# Side-chain changes in a nanobody against a bifunctional adenosylcobalamin biosynthesis protein

The site on this betaproteobacterial protein posed a mixed chemical problem. Its glycine-rich loops exposed backbone groups that call for well-placed hydrogen-bond partners, while its helices set nonpolar side chains beside charged ones.

Target sequence: MHELILGGGKSGKSRCAELRAKDWLQVSGQRALLIATATPGDDEMRERIARHREQRALHVPDLQTLEVSDDLPAALREWCAPQRLVIVDCLTVWLTQRLMPMVGPRLDEPTWLQQQADLCDALRNAMGPVVLVSNEIGMGVAPLGSEVRRYLDALGTLHQLVATFCERVTLMVAGIEMKVKE

Starting nanobody: QVQLQESGGGLVQAGESLRLSCAASGGTFSILAMGWFRQAPGKEREFVASIIVINGRTYAMDFVKGRFTISRDNSKNTLYLQMNSLKPEDTAVYYCAALDLDNLSLPPEEQLYWGQGTQVTVSS

Computed backbone of the complex, before any changes:
């Protein structure tokens, strides 16, 4: 069954997902995989990924990591299995790379809609559980120009769409789980 | 915590140029965007220009388009505002701001980190 975990900075959202994997791995024969949605072209981002990987290895040593830079739906189709919990950390970075690529034009609307549909199909047809992590958007957004607004609107729309395929939606507040949908 | 420090303000004559800098430090990996705002005496703070950190795309308000250019040096974690053809109405305190994705759950007025501001004065 799928879960969407939302939260702000220091909310514990990534730790919550790690705890899901830790509990899952208590059953013999079960596996866990974290899909990290990193961009490989930025040295600062590579350092962040490495630090995150080190922290996860300390807390959940049997949680394996796979880096996916663009085709998240394909990765879900390949890796989801009845005995494997898959964590996507995070939708925010994946969306950034799709809508605001480092090189080339902004992704056009039909292609973006198709990528959303592909993600939904992958979640609907997944053979095992998926936990998705993303940033919570509150009651409004700071006015920092039209490109920032468009991105945040798209993130909010993506959250609503993904939530329809999740049996559970959790909001992390100060390290505490609030059940939004169960 | 993100800290922002502006520099480069001063007194200039109309028609001259200035380059403002904003050095960012502390916990910057979740910053989506940075920008410049300004506040003239007796007026509300107004948005000037922004840049998306990861891809470098920029947006500037029409009242500065063609005269002001925003840019960022990723290696120095520094935001710039090149201000050309300055006019007396550009006189203001200029503020650097950064939008942290981790603060999106907060009220909008708390989402941005702010610098202390740098004074730009344009005399005729």
């Amino acid at each position: 069954m799928h879960e969407l975990i939302l939260g702000g900075g220091k909310s514990g959202k990534s730790r919550c997902a790690e705890l899901r994997a830790k509990d899952w791995l208590q059953v013999s024969g079960q596996r866990a995989l974290l899909i990290a949605t990193a961009t490989p072209g930025d040295d600062e981002m590579r350092e962040r990924i490495a630090r995150h990987r080190e922290q996860r290895a300390l807390h959940v040593p049997d949680l394996q990591t796979l880096e996916v830079s663009d085709d998240l739906p394909a990765a879900l189709r390949e890796w989801c299995a009845p005995q494997r919990l898959v964590i996507v950390d995070c939708l925010t970075v994946w969306l950034t790379q799709r809508l605001m690529p480092m090189v080339g034009p902004r992704l056009d609307e039909p292609t973006w809609l198709q990528q959303q549909a592909d993600l939904c199909d992958a979640l609907r047809n997944a053979m095992g559980p998926v936990v998705l992590v993303s940033n919570e958007i509150g009651m409004g957004v700071a006015p920092l120009g039209s490109e920032v607004r468009r991105y945040l609107d798209a993130l909010g729309t993506l959250h609503q769409l993904v939530a329809t395929f999740c049996e559970r939606v959790t909001l992390m507040v100060a390290g505490i789980e609030m059940k939004v949908k169960e | 915590q993100v800290q922002l420090q502006e520099s480069g303000g001063g007194l200039v004559q109309a028609g001259e140029s200035l380059r403002l800098s904003c050095a960012a430090s502390g916990g910057t990996f979740s910053i989506l965007a940075m920008g410049w705002f300004r506040q003239a005496p007796g007026k509300e703070r107004e948005f000037v220009a922004s840049i998306i950190v990861i891809n470098g795309r920029t947006y500037a308000m029409d009242f500065v388009k063609g005269r002001f250019t925003i840019s960022r040096d990723n290696s120095k974690n520094t935001l710039y505002l090149q201000m050309n053809s300055l006019k007396p109405e550009d006189t203001a305190v200029y503020y650097c701001a950064a939008l942290d994705l981790d603060n999106l759950s907060l009220p909008p007025e708390e989402q941005l980190y702010w610098g202390q501001g740098t004074q730009v004065t344009v005399s005729s």

All structures and outcomes were computational predictions, not measurements. Residues were numbered sequentially along each chain, without an antibody numbering scheme. Each variant changed the nanobody and was compared with the template, the best design up to that point.

## Contacts across the three binding loops

Phe29Tyr, in CDR1, left predicted binding unchanged. Either ring packed against target Arg48, and the added hydroxyl found no partner. The starting design remained the template.

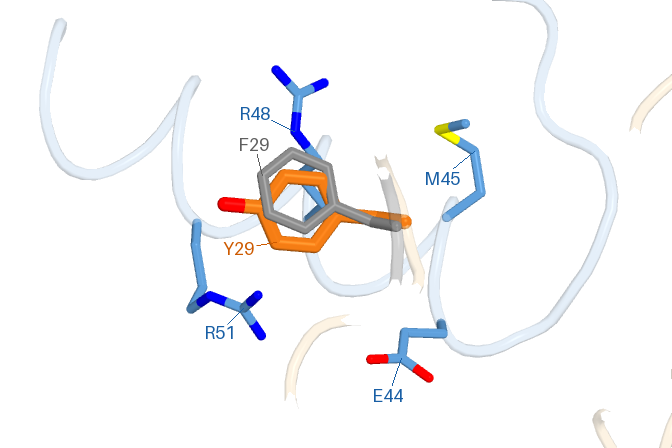
Phe29Tyr beside target Glu44, Met45, Arg48 and Arg51, with the old side chain gray, the new one orange and target residues blue. Here and below, any dashes link polar atoms that lie close in one sampled model; the discussion ignores those that don't recur across predictions.

Asn55Met, in CDR2, was also neutral in silico and was not kept. Methionine extended the contact with target Met100 to Thr96, Gln97 and Met102. Binder Asp102 lost its hydrogen bond to target Asn135, which may have offset the wider packing.

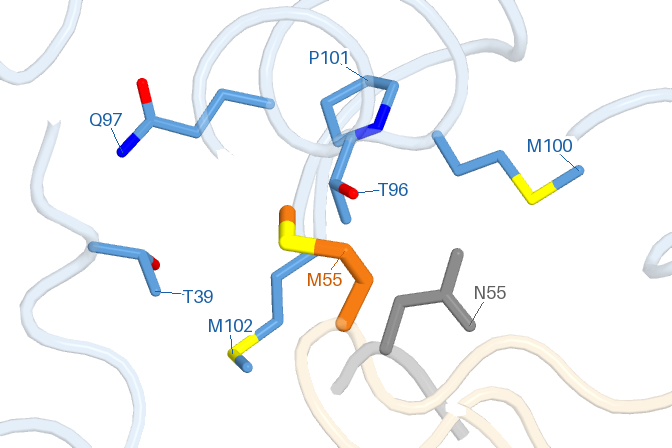
Asn55Met near target Thr96, Gln97, Met100 and Met102.

Ala33Tyr/Asp102His/Gln111Trp greatly reduced predicted binding, leaving no reliable model of the complex. In the template, Ala33 grazed target Leu144 and Val148, while in CDR3 Asp102 hydrogen-bonded to target Gly9 and Asn135, and Gln111 to the backbone of target Gly140 and Ala142. Crowding and lost hydrogen bonds were both plausible causes.

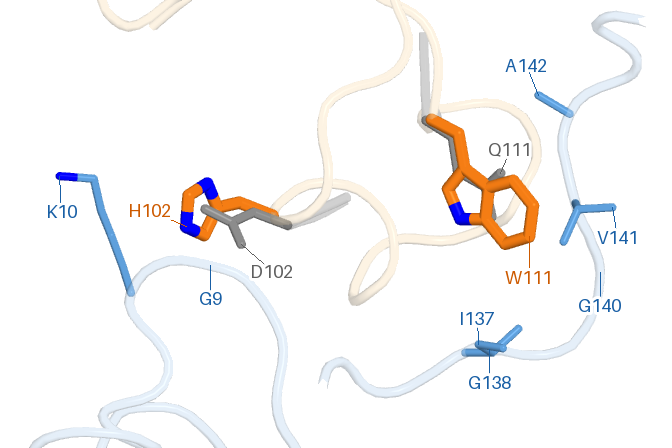
Asp102His and Gln111Trp laid onto the template's pose, near target Gly9, Lys10, Gly140 and Ala142.

Leu104Tyr, in CDR3, was predicted to destabilize the complex severely, and no dependable pose emerged. Leucine had packed against target Ile137 and Leu152 while its backbone paired with that of Gly138. This nonpolar niche probably could not accept a longer ring with a polar tip.

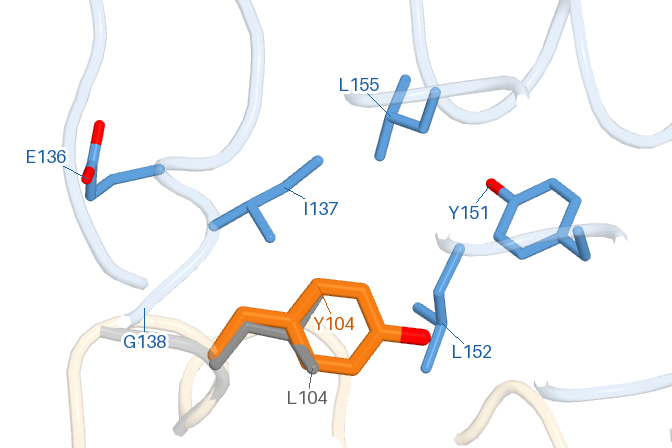
Leu104Tyr among target Ile137, Gly138, Tyr151 and Leu152.

Thr28Ala/Arg57Ser/Pro108Asn performed like the template in silico and was set aside. Position 28 still only brushed target Glu44. Ser57 gave up arginine's contacts with target Gly104 and Arg106, while Asn108 traded proline's packing on target Gly140 and Val141 for a hydrogen bond to the Val141 backbone. Losses and gains may have cancelled.

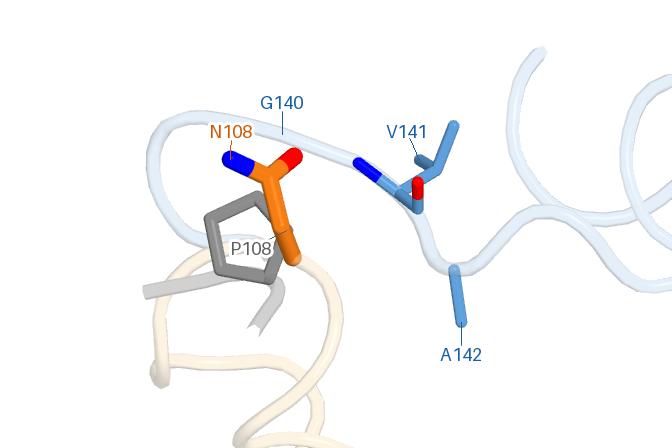
Pro108Asn beside target Gly140, Val141 and Ala142.

## CDR2 and the other loops around the target helices

Tyr59Ser improved predicted binding, and the variant became the template. Tyrosine had rested on target Gly145, whereas serine hydrogen-bonded to the backbone of Glu147. Backbone amides at the start of a helix lack partners within it, so a short hydroxyl side chain probably suited this spot.

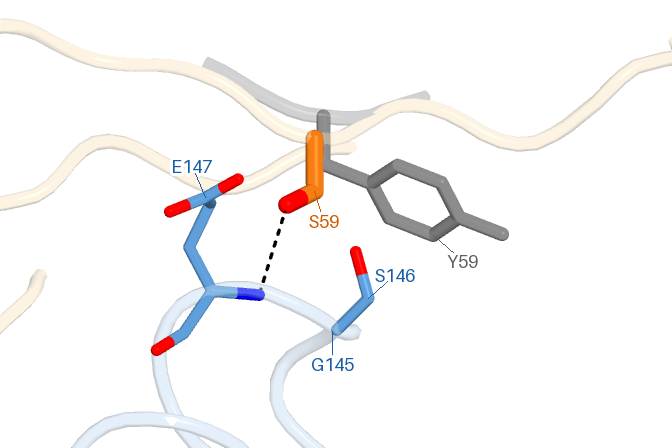
Tyr59Ser beside target Gly145, Ser146 and Glu147.

Phe29Ser/Arg57Tyr/Pro108Gly outperformed that template in silico and replaced it. Ser29 hydrogen-bonded to target Arg48, on which phenylalanine had only packed. Tyr57 lay against target Arg106 and Glu147 and bonded to the Arg106 backbone, replacing arginine's bond to Gly104 and removing a pairing of like charges. Gly108, which has the amide hydrogen that proline lacks, made a backbone hydrogen bond with target Met139. The gain could not be assigned to any one change.

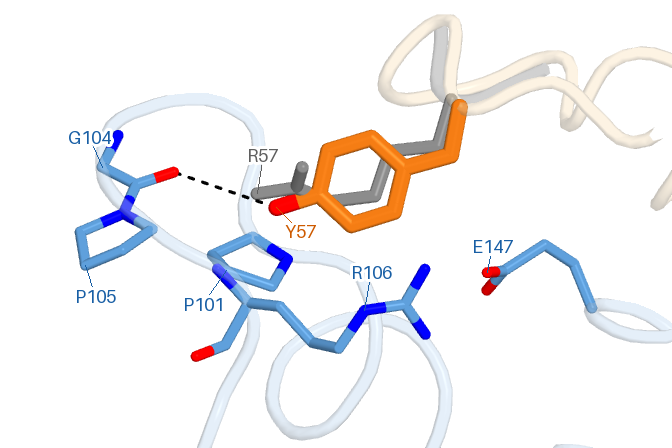
Arg57Tyr near target Gly104, Arg106 and Glu147.

With Ile52Trp/Asn55Ala/Asp102Tyr, the modelled interface deteriorated. Trp52 reached target Val148 and Tyr151 but left Glu147, Ala55 lost a hydrogen bond to the target Met100 backbone, and Tyr102 added one to target Arg48. Binder Leu32, Leu101 and Leu104 lost their packing on target Met100, Tyr151 and Leu152, respectively, suggesting that the new rings displaced useful contacts.

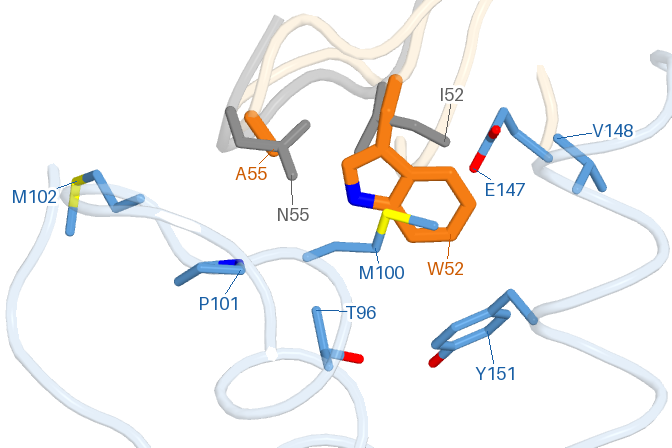
Ile52Trp and Asn55Ala near target Met100, Glu147, Val148 and Tyr151.

## CDR3 along the glycine-rich loops

Ser59Tyr/Pro107Gly/Gln111Tyr underperformed by a wide margin in silico and gave no credible pose. It reversed the favorable change at position 59, giving up hydrogen bonds to target Ser146 and Glu147. It also removed a rigid proline and the glutamine that bonded to the target Ala142 backbone, so several causes were possible.

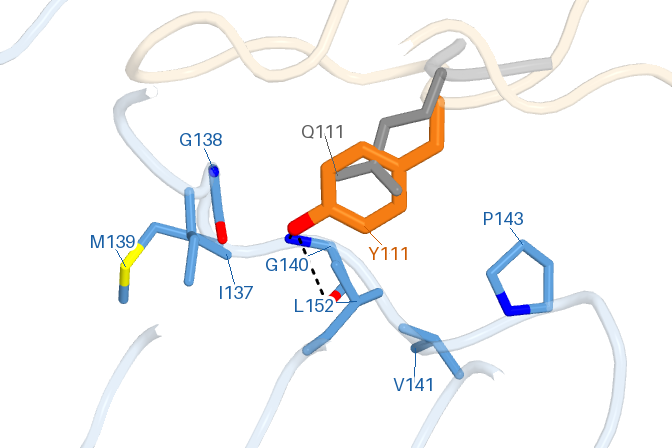
Gln111Tyr near target Gly138, Met139, Gly140, Val141 and Pro143.

Asp102Glu made no difference to predicted binding and was not adopted. The longer side chain formed salt bridges with target Lys13 and Arg48, and the backbone bond to Gly9 persisted. The cost of desolvating and ordering these charged groups may have cancelled their attraction.

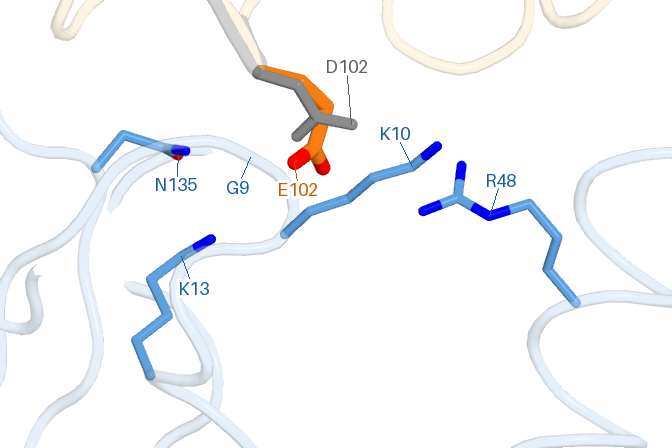
Asp102Glu near target Gly9, Lys13 and Arg48.

Pro107Ser was expected to hurt binding. Proline had made only glancing contact with target Met139, and serine gained a hydrogen bond to its backbone, but binder Gln111 stopped packing on target Ala142. Proline's value probably lay in holding the shape of CDR3.

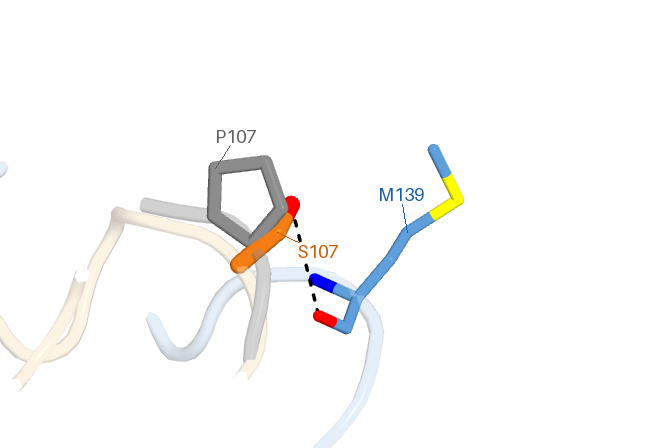
Pro107Ser beside target Met139.

Ser29Asp/Leu101Tyr/Gln111Trp sharply reduced predicted binding, and the complex could not be modelled with confidence. In the template, Ser29 touched the acidic target Glu44, Leu101 packed on target Thr92 and Tyr151, and Gln111 bonded to target Ala142. Charge repulsion or the bulk of either ring could have been responsible.

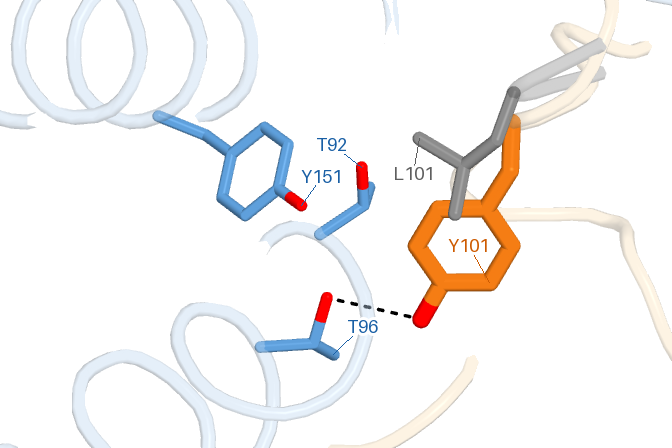
Leu101Tyr among target Thr92, Thr96 and Tyr151.

Ile52Trp/Leu104Trp/Pro107Lys likewise underperformed badly in silico, with no trustworthy pose. It enlarged the side chains that packed on target Met100 and Leu152 and again removed the proline. The result agreed with the earlier losses from single changes at positions 104 and 107.

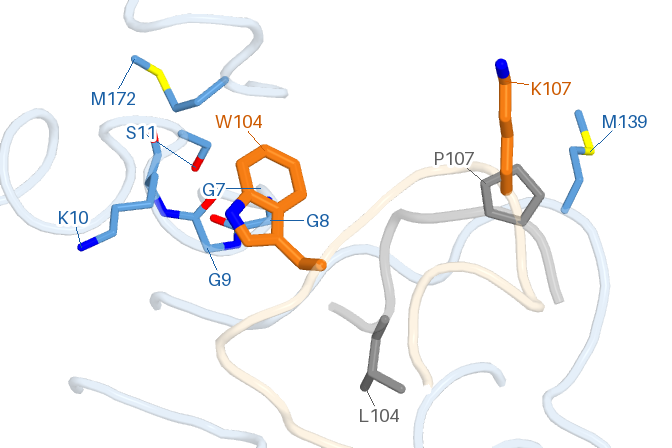
Leu104Trp and Pro107Lys laid onto the template's pose, with target Gly8, Gly9, Lys10 and Met139.

## The Met100 patch and CDR1

Ile54Arg, in CDR2, was predicted to stabilize the complex and was carried into the template. Isoleucine had touched target Thr39 and Met102. Arginine lay along target Thr96, Gln97, Met100 and Met102 and hydrogen-bonded to the Met100 backbone, while binder Asn55 gained a bond to the target Pro101 backbone. A long aliphatic stem ending in hydrogen-bond donors apparently matched this patch.

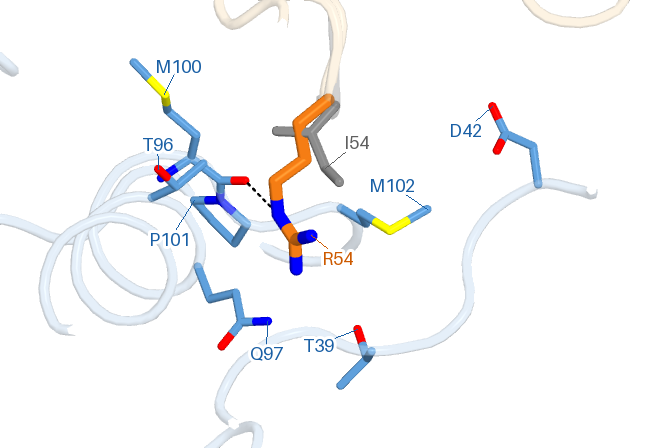
Ile54Arg among target Thr96, Gln97, Met100 and Met102.

Under Gly27Ser/Leu32Val/Leu101Gly, the modelled interface deteriorated markedly. Position 27 remained at the fringe near target Glu44. Val32 kept target Tyr151 but no longer reached Met100, and Gly101 kept the backbone bond to target Asn135 but lost the packing on Thr92 and Tyr151. Lost nonpolar contact was the likeliest cause, though neither leucine change was tested alone.

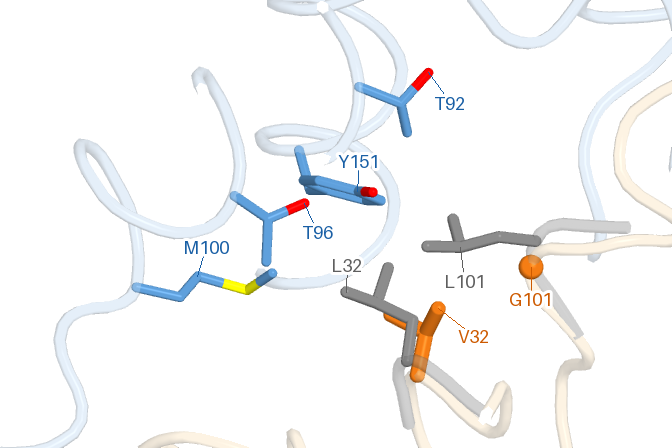
Leu101Gly and Leu32Val near target Thr92, Thr96, Met100 and Tyr151.

Thr28Leu had no appreciable effect on predicted binding and was not retained. The threonine hydroxyl's bond to target Glu44 disappeared while the backbone bond remained, suggesting that this side chain contributed little.

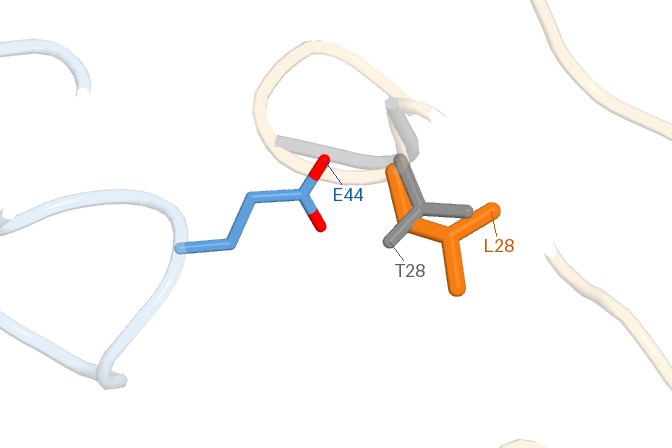
Thr28Leu beside target Glu44.

## What the predictions favored

The best design carried Phe29Ser/Ile54Arg/Arg57Tyr/Tyr59Ser/Pro108Gly. It far outperformed the starting nanobody in silico, and its interface was modelled with confidence.

Final nanobody: QVQLQESGGGLVQAGESLRLSCAASGGTSSILAMGWFRQAPGKEREFVASIIVRNGYTSAMDFVKGRFTISRDNSKNTLYLQMNSLKPEDTAVYYCAALDLDNLSLPGEEQLYWGQGTQVTVSS

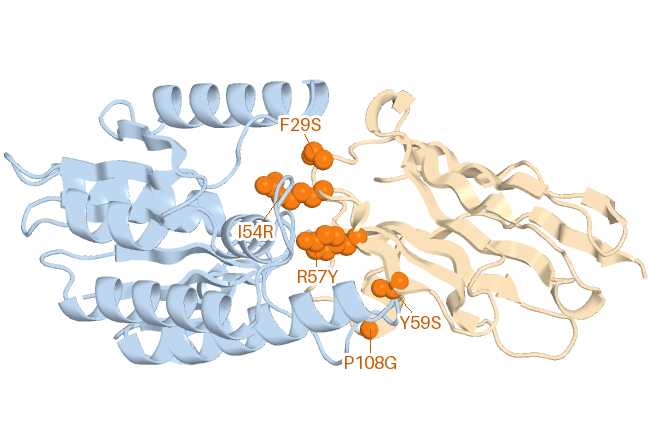
The final complex, with the target pale blue, the binder pale orange and side chains that differ from the start as orange spheres.

The predictions favored a nonpolar core of moderately sized side chains: binder Leu32, Ile52, Leu101 and Leu104 against target Thr92, Met100, Tyr151 and Leu152. Framework Phe37, Phe47 and Ser50 met target Leu144 but were never varied.

Around that core, the models favored hydrogen bonds to the target backbone, most clearly from a small serine at binder position 59 and a long arginine at 54. Ser29, Tyr57 and Gly108 were supported only as a set. CDR3 followed the target's loops through backbone bonds at positions 101, 102, 104, 105 and 108, with proline preferred at 107. Binder positions 28, 29, 55 and 102 tolerated some substitution.

The predictions argued against an aromatic ring at binder position 104 and against replacing Pro107. On the weaker evidence of combined changes, they also disfavored rings at 52, 101 and 111 and shortening the core leucines. Extra salt bridges or hydrogen bonds did not by themselves ensure better predicted binding.